Q: An arginine stands out on this target: it is the one positively charged residue in a loop made mostly of small, uncharged ones. The target is a DUF317 domain-containing protein from Kitasatospora, and the binder is a nanobody whose residues are numbered sequentially along the chain.
Target sequence: MPQAKMDVFPEPAITEGVHVTVAITAPTVPGLTPGGPISNRQWLLGPGSPYAISSFLAEHNWSWVLDPHGRLHAASPDTTVYLGYCPDDHDTDTWTIAVTGTSCDRGWSATFDRDTPVELAIDFLAAMYARPNR
Starting nanobody: QVQLVESGGGLVQPGGRLRLSCAASGFTSEPLIIQWYRQSPGTERELVAAIWKYGDFTDYGDSVKGRFTISRDNAKTTVYLEMNSLKPEDTATYYCSAEADYRRYWGRGTQVTVSS
What does the nanobody meet there?

A: The arginine is the target's Arg106, in the loop from Thr100 to Gly107. The nanobody's third binding loop (CDR3) lies against that stretch, with its own Arg103 uncomfortably close to Arg106, like charge near like. The first two loops cover neighbouring strands, where the target offers Trp64, Val65, His73, Ala74, Ala75 and Tyr82. The structures are computed, and each effect on binding described here comes from a computational score of the interface, not from an experiment.

Q: The first candidate has three substitutions: valine in place of Ile34, phenylalanine in place of Tyr54 and tyrosine in place of Glu99. Ile34, in CDR1, has no steady contact. Tyr54, in CDR2, rests on the target's Tyr82 and Thr96. Glu99, in CDR3, lies against Thr100 and hydrogen-bonds to the backbone of Gly101. What happens?

A: The candidate outperforms the starting design in silico and becomes the working design. Phe54 keeps both of the old contacts, and Val34 still has none. Tyr99 touches Thr100 and Gly101 and hydrogen-bonds to the backbone of Gly107, while the binder's Arg104 gains a hydrogen bond to the backbone of Gly101. A neutral aromatic ring probably suits this loop better than a negative charge, though the three changes can't be separated.

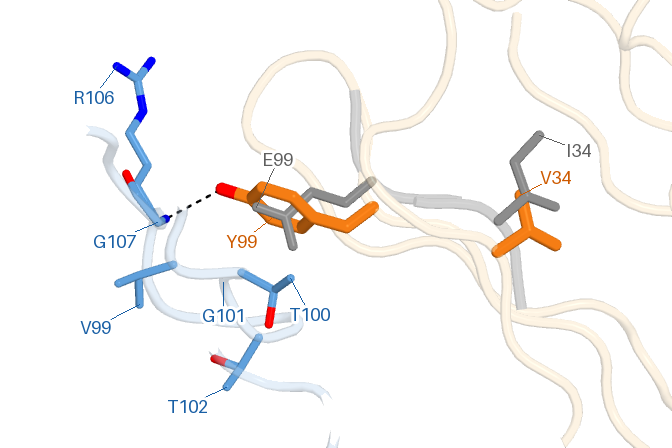
Old side chains are gray, new ones orange and target residues blue: tyrosine in place of Glu99 and valine in place of Ile34, near the target's Val99, Thr100, Gly101, Thr102, Arg106 and Gly107. Each close-up shows one of several predicted models, with close polar atoms joined by dashes; the text goes by what most predictions agree on, which may be fewer bonds.

Q: Next come leucine in place of Phe54, phenylalanine in place of Tyr99 and leucine in place of Tyr102. Phe54 and Tyr99 have the contacts just described, and Tyr102, in CDR3, lies against the target's Arg106. Does the trio help?

A: Predicted affinity falls sharply, so the working design stays as it is. The model finds no reliable placement for this candidate, which leaves no new contacts to interpret. Two aromatic rings and a hydroxyl group are lost together, a plausible source of trouble, but no single change can be blamed.

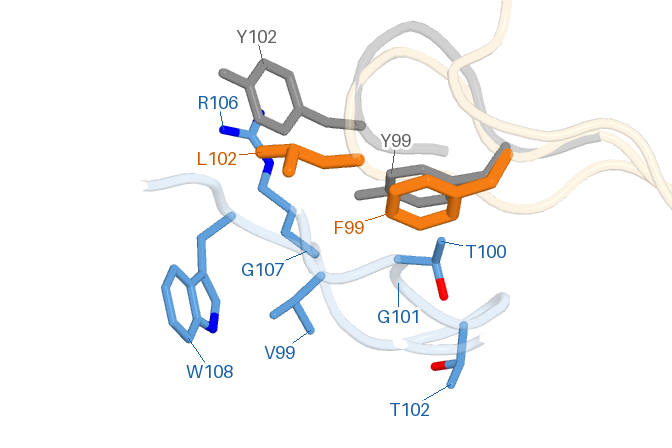
Phenylalanine in place of Tyr99 and leucine in place of Tyr102, laid onto the earlier design's pose, near the target's Val99, Thr100, Gly101, Thr102, Arg106, Gly107 and Trp108.

Q: What about isoleucine in place of Leu32 together with serine in place of Arg104? Leu32, in CDR1, touches the target's Ala98 and Thr100. Arg104, in CDR3, hydrogen-bonds through its side chain to the backbone of Gly101 and lies against Thr102.

A: This pair is predicted to destabilize the complex severely, and it is set aside. Again the modelled pose is too uncertain to read. Serine is much shorter than arginine and uncharged, so it probably can't replace the long side chain's reach, but the change at Leu32 clouds the verdict.

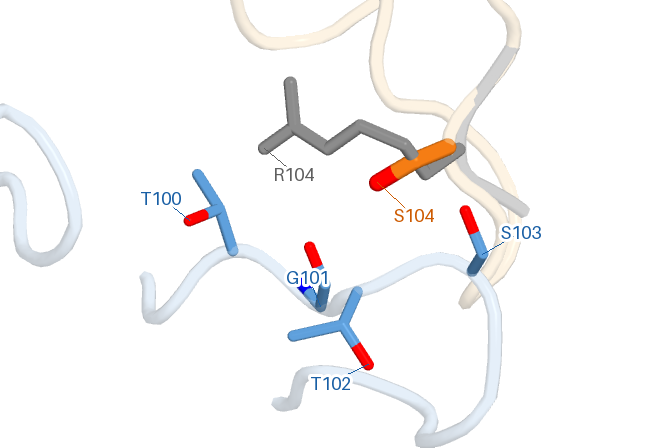
Serine in place of Arg104, laid onto the earlier design's pose, near the target's Thr100, Gly101, Thr102 and Ser103.

Q: Then take position 104 alone: histidine in place of Arg104, with the same contacts at stake. Is another polar, nitrogen-bearing side chain enough?

A: Not by this prediction: the candidate underperforms the working design by a wide margin in silico. No trustworthy pose emerges, so the new contacts are unknown. Histidine is shorter than arginine and less reliably charged, which may be why it fails as a substitute. Because nothing else changes, this drop does belong to position 104.

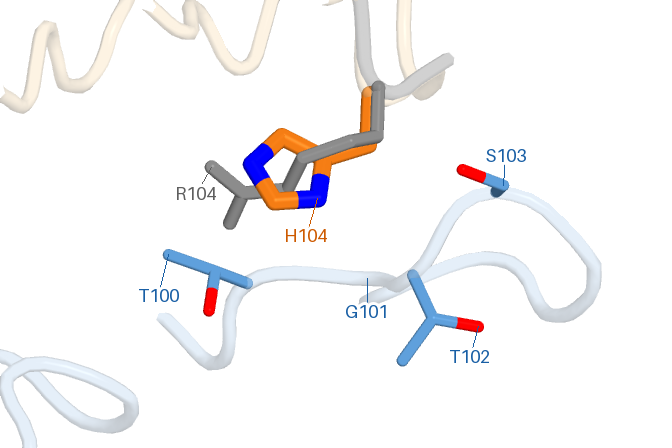
Histidine in place of Arg104, laid onto the earlier design's pose, near the target's Thr100, Gly101, Thr102 and Ser103.

Q: One position earlier, consider tyrosine in place of Arg103. In the starting design this arginine sits near the target's Arg106; in the working design it has no steady contact.

A: Predicted affinity rises, and Tyr103 joins the working design. The new side chain rests on the target's Cys104, Asp105 and Arg106, and the neighbouring Arg104 gains a backbone-to-backbone hydrogen bond with Thr102. A likely reason is that a neutral aromatic ring can sit beside Arg106 without the repulsion of a second positive charge.

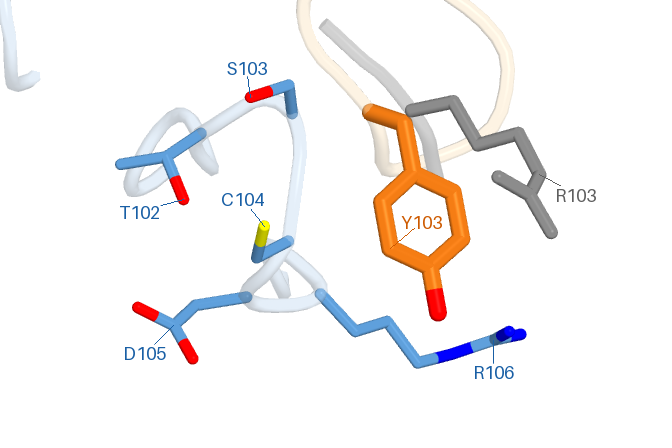
Tyrosine in place of Arg103, near the target's Thr102, Ser103, Cys104, Asp105 and Arg106.

Q: Three substitutions follow: histidine in place of Gln35, phenylalanine in place of Trp52 and glutamine in place of Tyr103. Gln35, in CDR1, hydrogen-bonds to the target's Thr79. Trp52, in CDR2, covers Ala75, Thr79 and Tyr82. Tyr103 has the contacts just gained.

A: The candidate is predicted to destabilize the complex strongly, and the working design is unchanged. The model can't place it with confidence. Glutamine lacks an aromatic ring and phenylalanine is smaller than tryptophan, so lost contact surface is a reasonable suspicion, with no way to divide the blame.

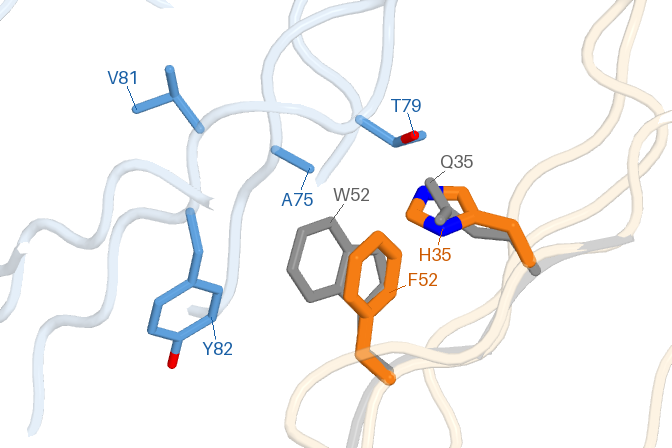
Phenylalanine in place of Trp52 and histidine in place of Gln35, laid onto the earlier design's pose, near the target's Ala75, Thr79, Val81 and Tyr82.

Q: Now a single hydroxyl group is at stake: phenylalanine in place of Tyr102. The tyrosine lies against the target's Arg106, and its backbone pairs with that of Gly107. Does the hydroxyl matter?

A: Hardly, it seems. Predicted affinity is essentially level, and the working design keeps its tyrosine. Phe102 preserves both the contact with Arg106 and the backbone pairing with Gly107. The aromatic ring probably does most of this side chain's work.

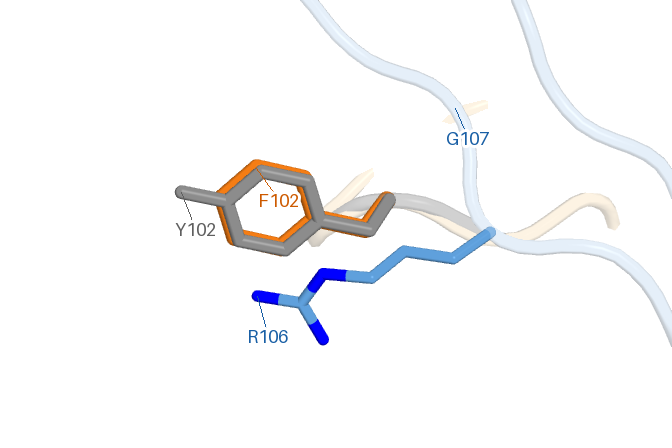
Phenylalanine in place of Tyr102, near the target's Arg106 and Gly107.

Q: In CDR2, tyrosine in place of Trp52 is combined with serine in place of Asp59. Trp52 covers the target's Ala75, Thr79 and Tyr82; Asp59 hydrogen-bonds to Ser63 and touches Thr79. How does the pair fare?

A: It underperforms the working design in silico, a plain loss rather than a collapse. Tyr52 still meets Ala75 and Tyr82 but no longer Thr79, and Ser59 has only slight contact with Ser63 and Thr79. Farther off, Tyr99 loses its contact with Gly107. Both new side chains are smaller, which probably thins the contact, but their shares can't be separated.

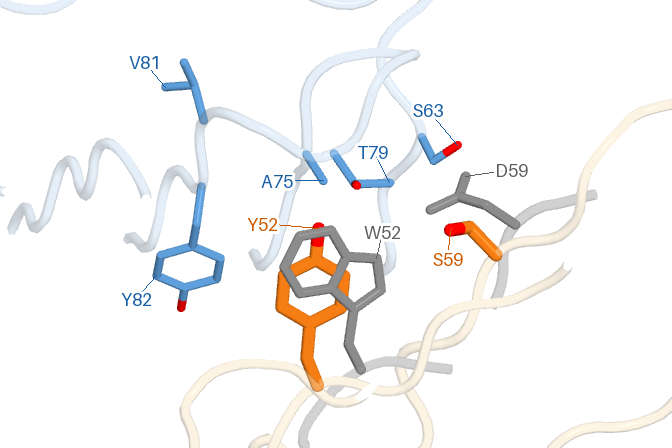
Tyrosine in place of Trp52 and serine in place of Asp59, near the target's Ser63, Ala75, Thr79, Val81 and Tyr82.

Q: Another trio: tyrosine in place of Phe54, serine in place of Tyr99 and arginine in place of Tyr103. At this point Phe54 rests on the target's His73 and Tyr82, Tyr99 on Thr100, Gly101 and Gly107, and Tyr103 on Cys104, Asp105 and Arg106.

A: Predicted affinity falls steeply, and the candidate is dropped. Tyr54 keeps only Tyr82, and Ser99 merely grazes Thr100 and Gly101. Arg103 touches Arg106 alone, bringing two positive charges together again. That repulsion is a likely contributor, alongside the small serine. Leu32 also loses Tyr82, and Asp59 loses Thr79.

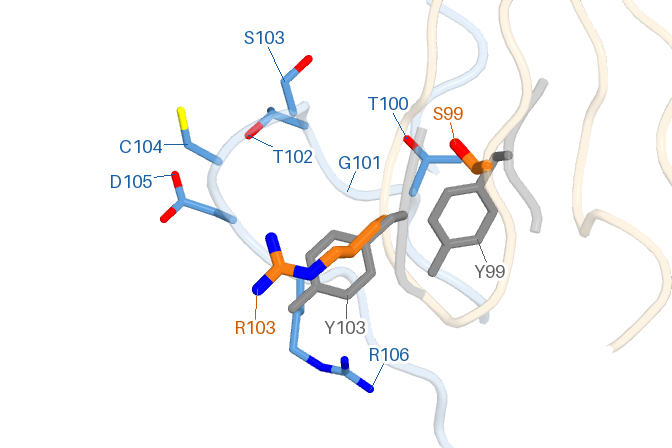
Arginine in place of Tyr103 and serine in place of Tyr99, near the target's Thr100, Gly101, Thr102, Ser103, Cys104, Asp105 and Arg106.

Q: What does serine in place of Tyr99 do by itself, with the same three target residues at stake?

A: It is predicted to destabilize the complex, plainly but less than the trio does. Ser99 touches only Thr100, probably because it is too small to span the tyrosine's contacts. Elsewhere the interface shifts: Leu32 swaps Tyr82 for Ala98 and Thr100, Trp52 gains Val81, Phe54 loses His73 and Asp59 loses Thr79. The working design keeps Tyr99.

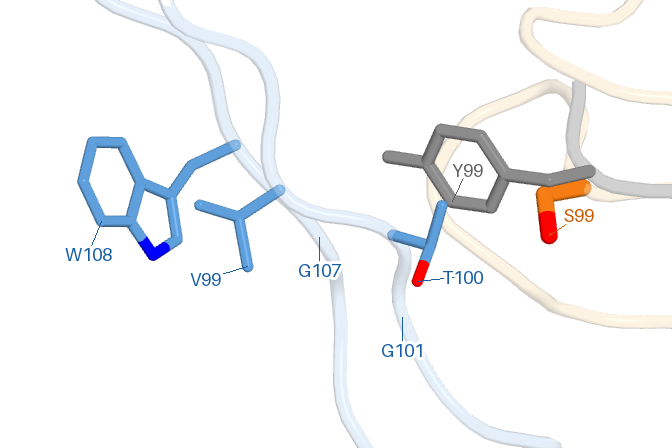
Serine in place of Tyr99, near the target's Val99, Thr100, Gly101, Gly107 and Trp108.

Q: And phenylalanine in place of Tyr103, again removing just a hydroxyl group? The tyrosine touches the target's Cys104, Asp105 and Arg106.

A: Here the candidate underperforms by a wide margin in silico, and Tyr103 stays. Yet Phe103 touches the same three residues, and the only listed loss is Leu32's contact with Tyr82. The contacts don't account for so large a drop. The polar hydroxyl may suit this polar stretch of the target, but that is only an inference.

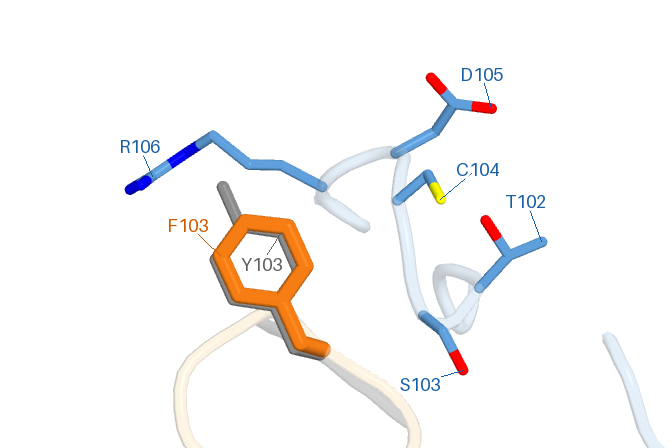
Phenylalanine in place of Tyr103, near the target's Thr102, Ser103, Cys104, Asp105 and Arg106.

Q: Next, leucine in place of Tyr102 and asparagine in place of Arg104. Tyr102 has its contact with Arg106 and backbone pairing with Gly107. Arg104 now hydrogen-bonds to Thr100 and to the backbone of Gly101, pairs backbone to backbone with Thr102, and lies against Thr102.

A: Predicted affinity drops heavily, and the working design stands. No dependable pose is available. Asparagine is polar but shorter than arginine and uncharged, so it probably can't cover the same ground; how much the leucine adds is unknown.

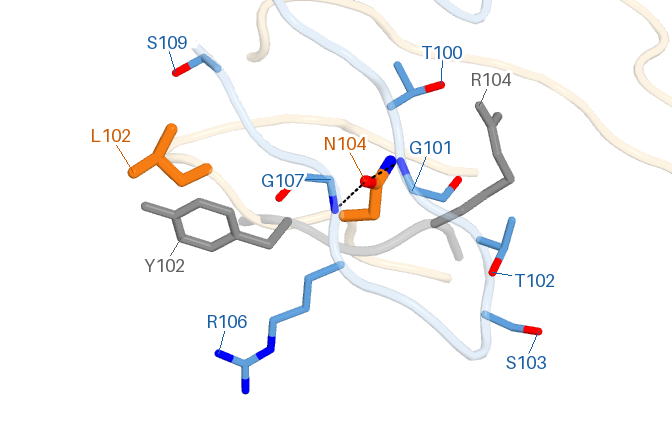
Asparagine in place of Arg104 and leucine in place of Tyr102, near the target's Thr100, Gly101, Thr102, Ser103, Arg106, Gly107 and Ser109.

Q: Phenylalanine now goes in at two places, for Trp52 and for Tyr103. Trp52 covers the target's Ala75, Thr79 and Tyr82; Tyr103 meets Cys104, Asp105 and Arg106.

A: The double substitution is predicted to destabilize the complex severely, so neither change is kept. Phe52 loses Thr79, in keeping with its smaller size, while Phe103 keeps all three contacts. Leu32 loses Tyr82 and Asp59 loses Thr79. The change at 103 is already very costly alone, so the share due to 52 stays open.

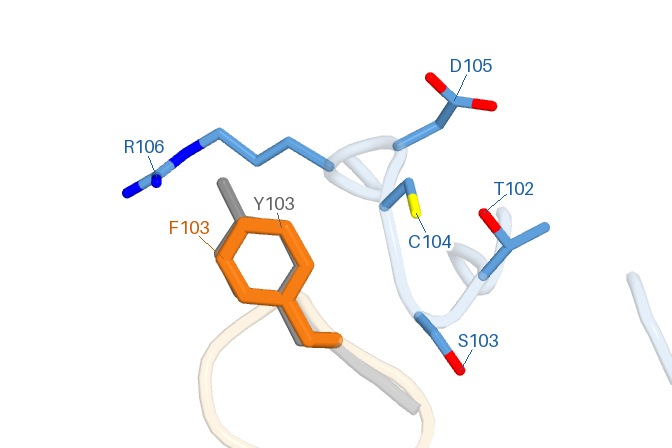
Phenylalanine in place of Tyr103, near the target's Thr102, Ser103, Cys104, Asp105 and Arg106.

Q: Then valine in place of Trp52 with histidine in place of Arg104, the same tryptophan contacts and the same arginine hydrogen bonds being at risk?

A: This candidate falls far short of the working design in silico and goes no further. Its pose is unresolved. Histidine at 104 is predicted to be very harmful by itself, which may explain much of the result; valine, small and not aromatic, could add to it.

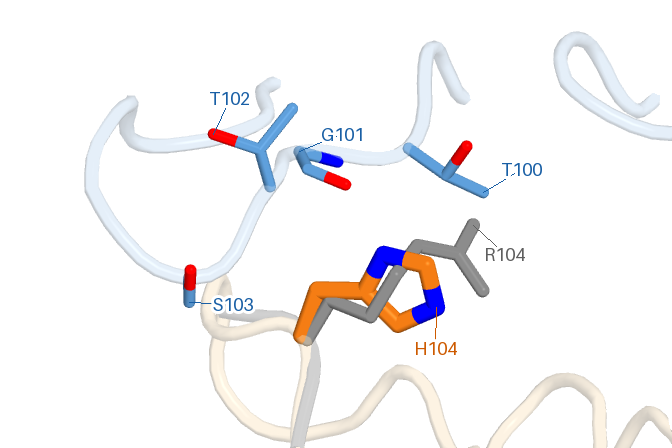
Histidine in place of Arg104, laid onto the earlier design's pose, near the target's Thr100, Gly101, Thr102 and Ser103.

Q: Three more together: phenylalanine in place of Leu32, aspartate in place of Tyr102 and glycine in place of Arg104. Leu32 now rests on the target's Tyr82; the other two have the contacts already described.

A: Predicted affinity falls drastically, and the working design is retained. The model gives no clear pose. Glycine has no side chain to replace arginine's, a probable cause of loss. Aspartate's negative charge near Arg106 doesn't rescue the trio, though its own effect can't be isolated.

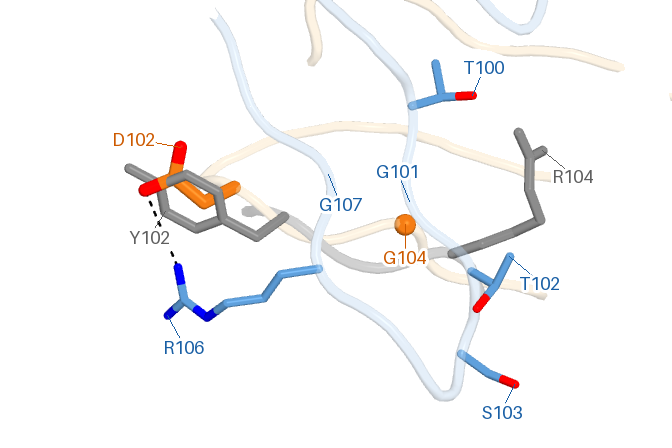
Aspartate in place of Tyr102 and glycine in place of Arg104, near the target's Thr100, Gly101, Thr102, Ser103, Arg106 and Gly107.

Q: Finally, valine in place of Ile33 and leucine in place of Phe57. Ile33, in CDR1, has slight contact with the target's Thr79 and Thr100. Phe57, in CDR2, lies against Ser63, Trp64, Val65, His73, Ala74 and Ala75.

A: The pair outperforms the working design in silico and is carried forward. Leu57 keeps all six contacts, and Val33 retains a slight touch on Thr100. Gln35 gains a hydrogen bond to the backbone of Thr79, and Ala50 now touches Thr79. Leucine's greasy side chain evidently remains compatible with this patch, but the gain can't be assigned to either substitution.

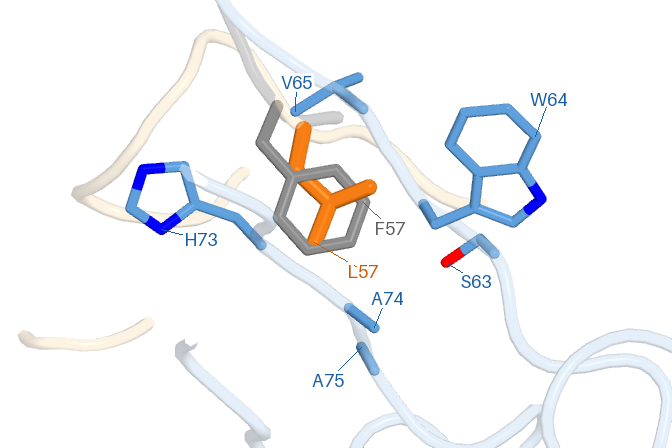
Leucine in place of Phe57, near the target's Ser63, Trp64, Val65, His73, Ala74 and Ala75.

Q: Which design is best overall, then?

A: The last one, with Val33, Val34, Phe54, Leu57, Tyr99 and Tyr103 in place of the starting residues. Its predicted affinity is far above the starting design's, and its modelled interface is confident. Whether it binds in reality is unknown.
Final nanobody: QVQLVESGGGLVQPGGRLRLSCAASGFTSEPLVVQWYRQSPGTERELVAAIWKFGDLTDYGDSVKGRFTISRDNAKTTVYLEMNSLKPEDTATYYCSAYADYYRYWGRGTQVTVSS

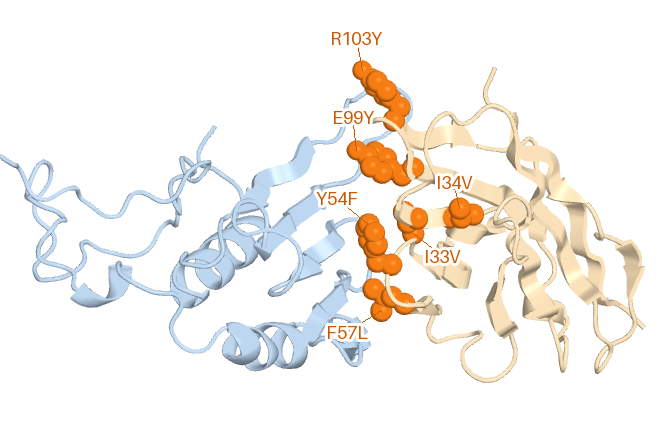
The whole final complex, with the target pale blue, the nanobody pale orange and the side chains that differ from the start shown as orange spheres.

Q: What does this target want from a binder?

A: The predictions favor a CDR3 that fits the Thr100 to Gly107 loop closely. Arginine at 104 has the strongest case: histidine alone is very costly, and serine, asparagine and glycine all appear in heavily losing combinations. Position 103 favors tyrosine; phenylalanine alone loses badly, and arginine risks repulsion with the target's Arg106. At 99, tyrosine is favored over serine, while the tests of glutamate and phenylalanine are mixed with other changes. At 102 an aromatic ring seems sufficient, since phenylalanine matches tyrosine; leucine and aspartate appear only in losing groups.

Over the strands, the predictions favor keeping the broad tryptophan at 52 and a greasy side chain at 57, where leucine sits in the best design. Aspartate at 59, with its hydrogen bond to Ser63, and glutamine at 35, bonded to Thr79, also look worth keeping, as do Leu32 and Phe54. The evidence at all these strand-facing positions comes from combined substitutions, so it is weaker. Above all, the predictions advise against shortening Arg104 or setting a second positive charge at 103 beside the target's Arg106.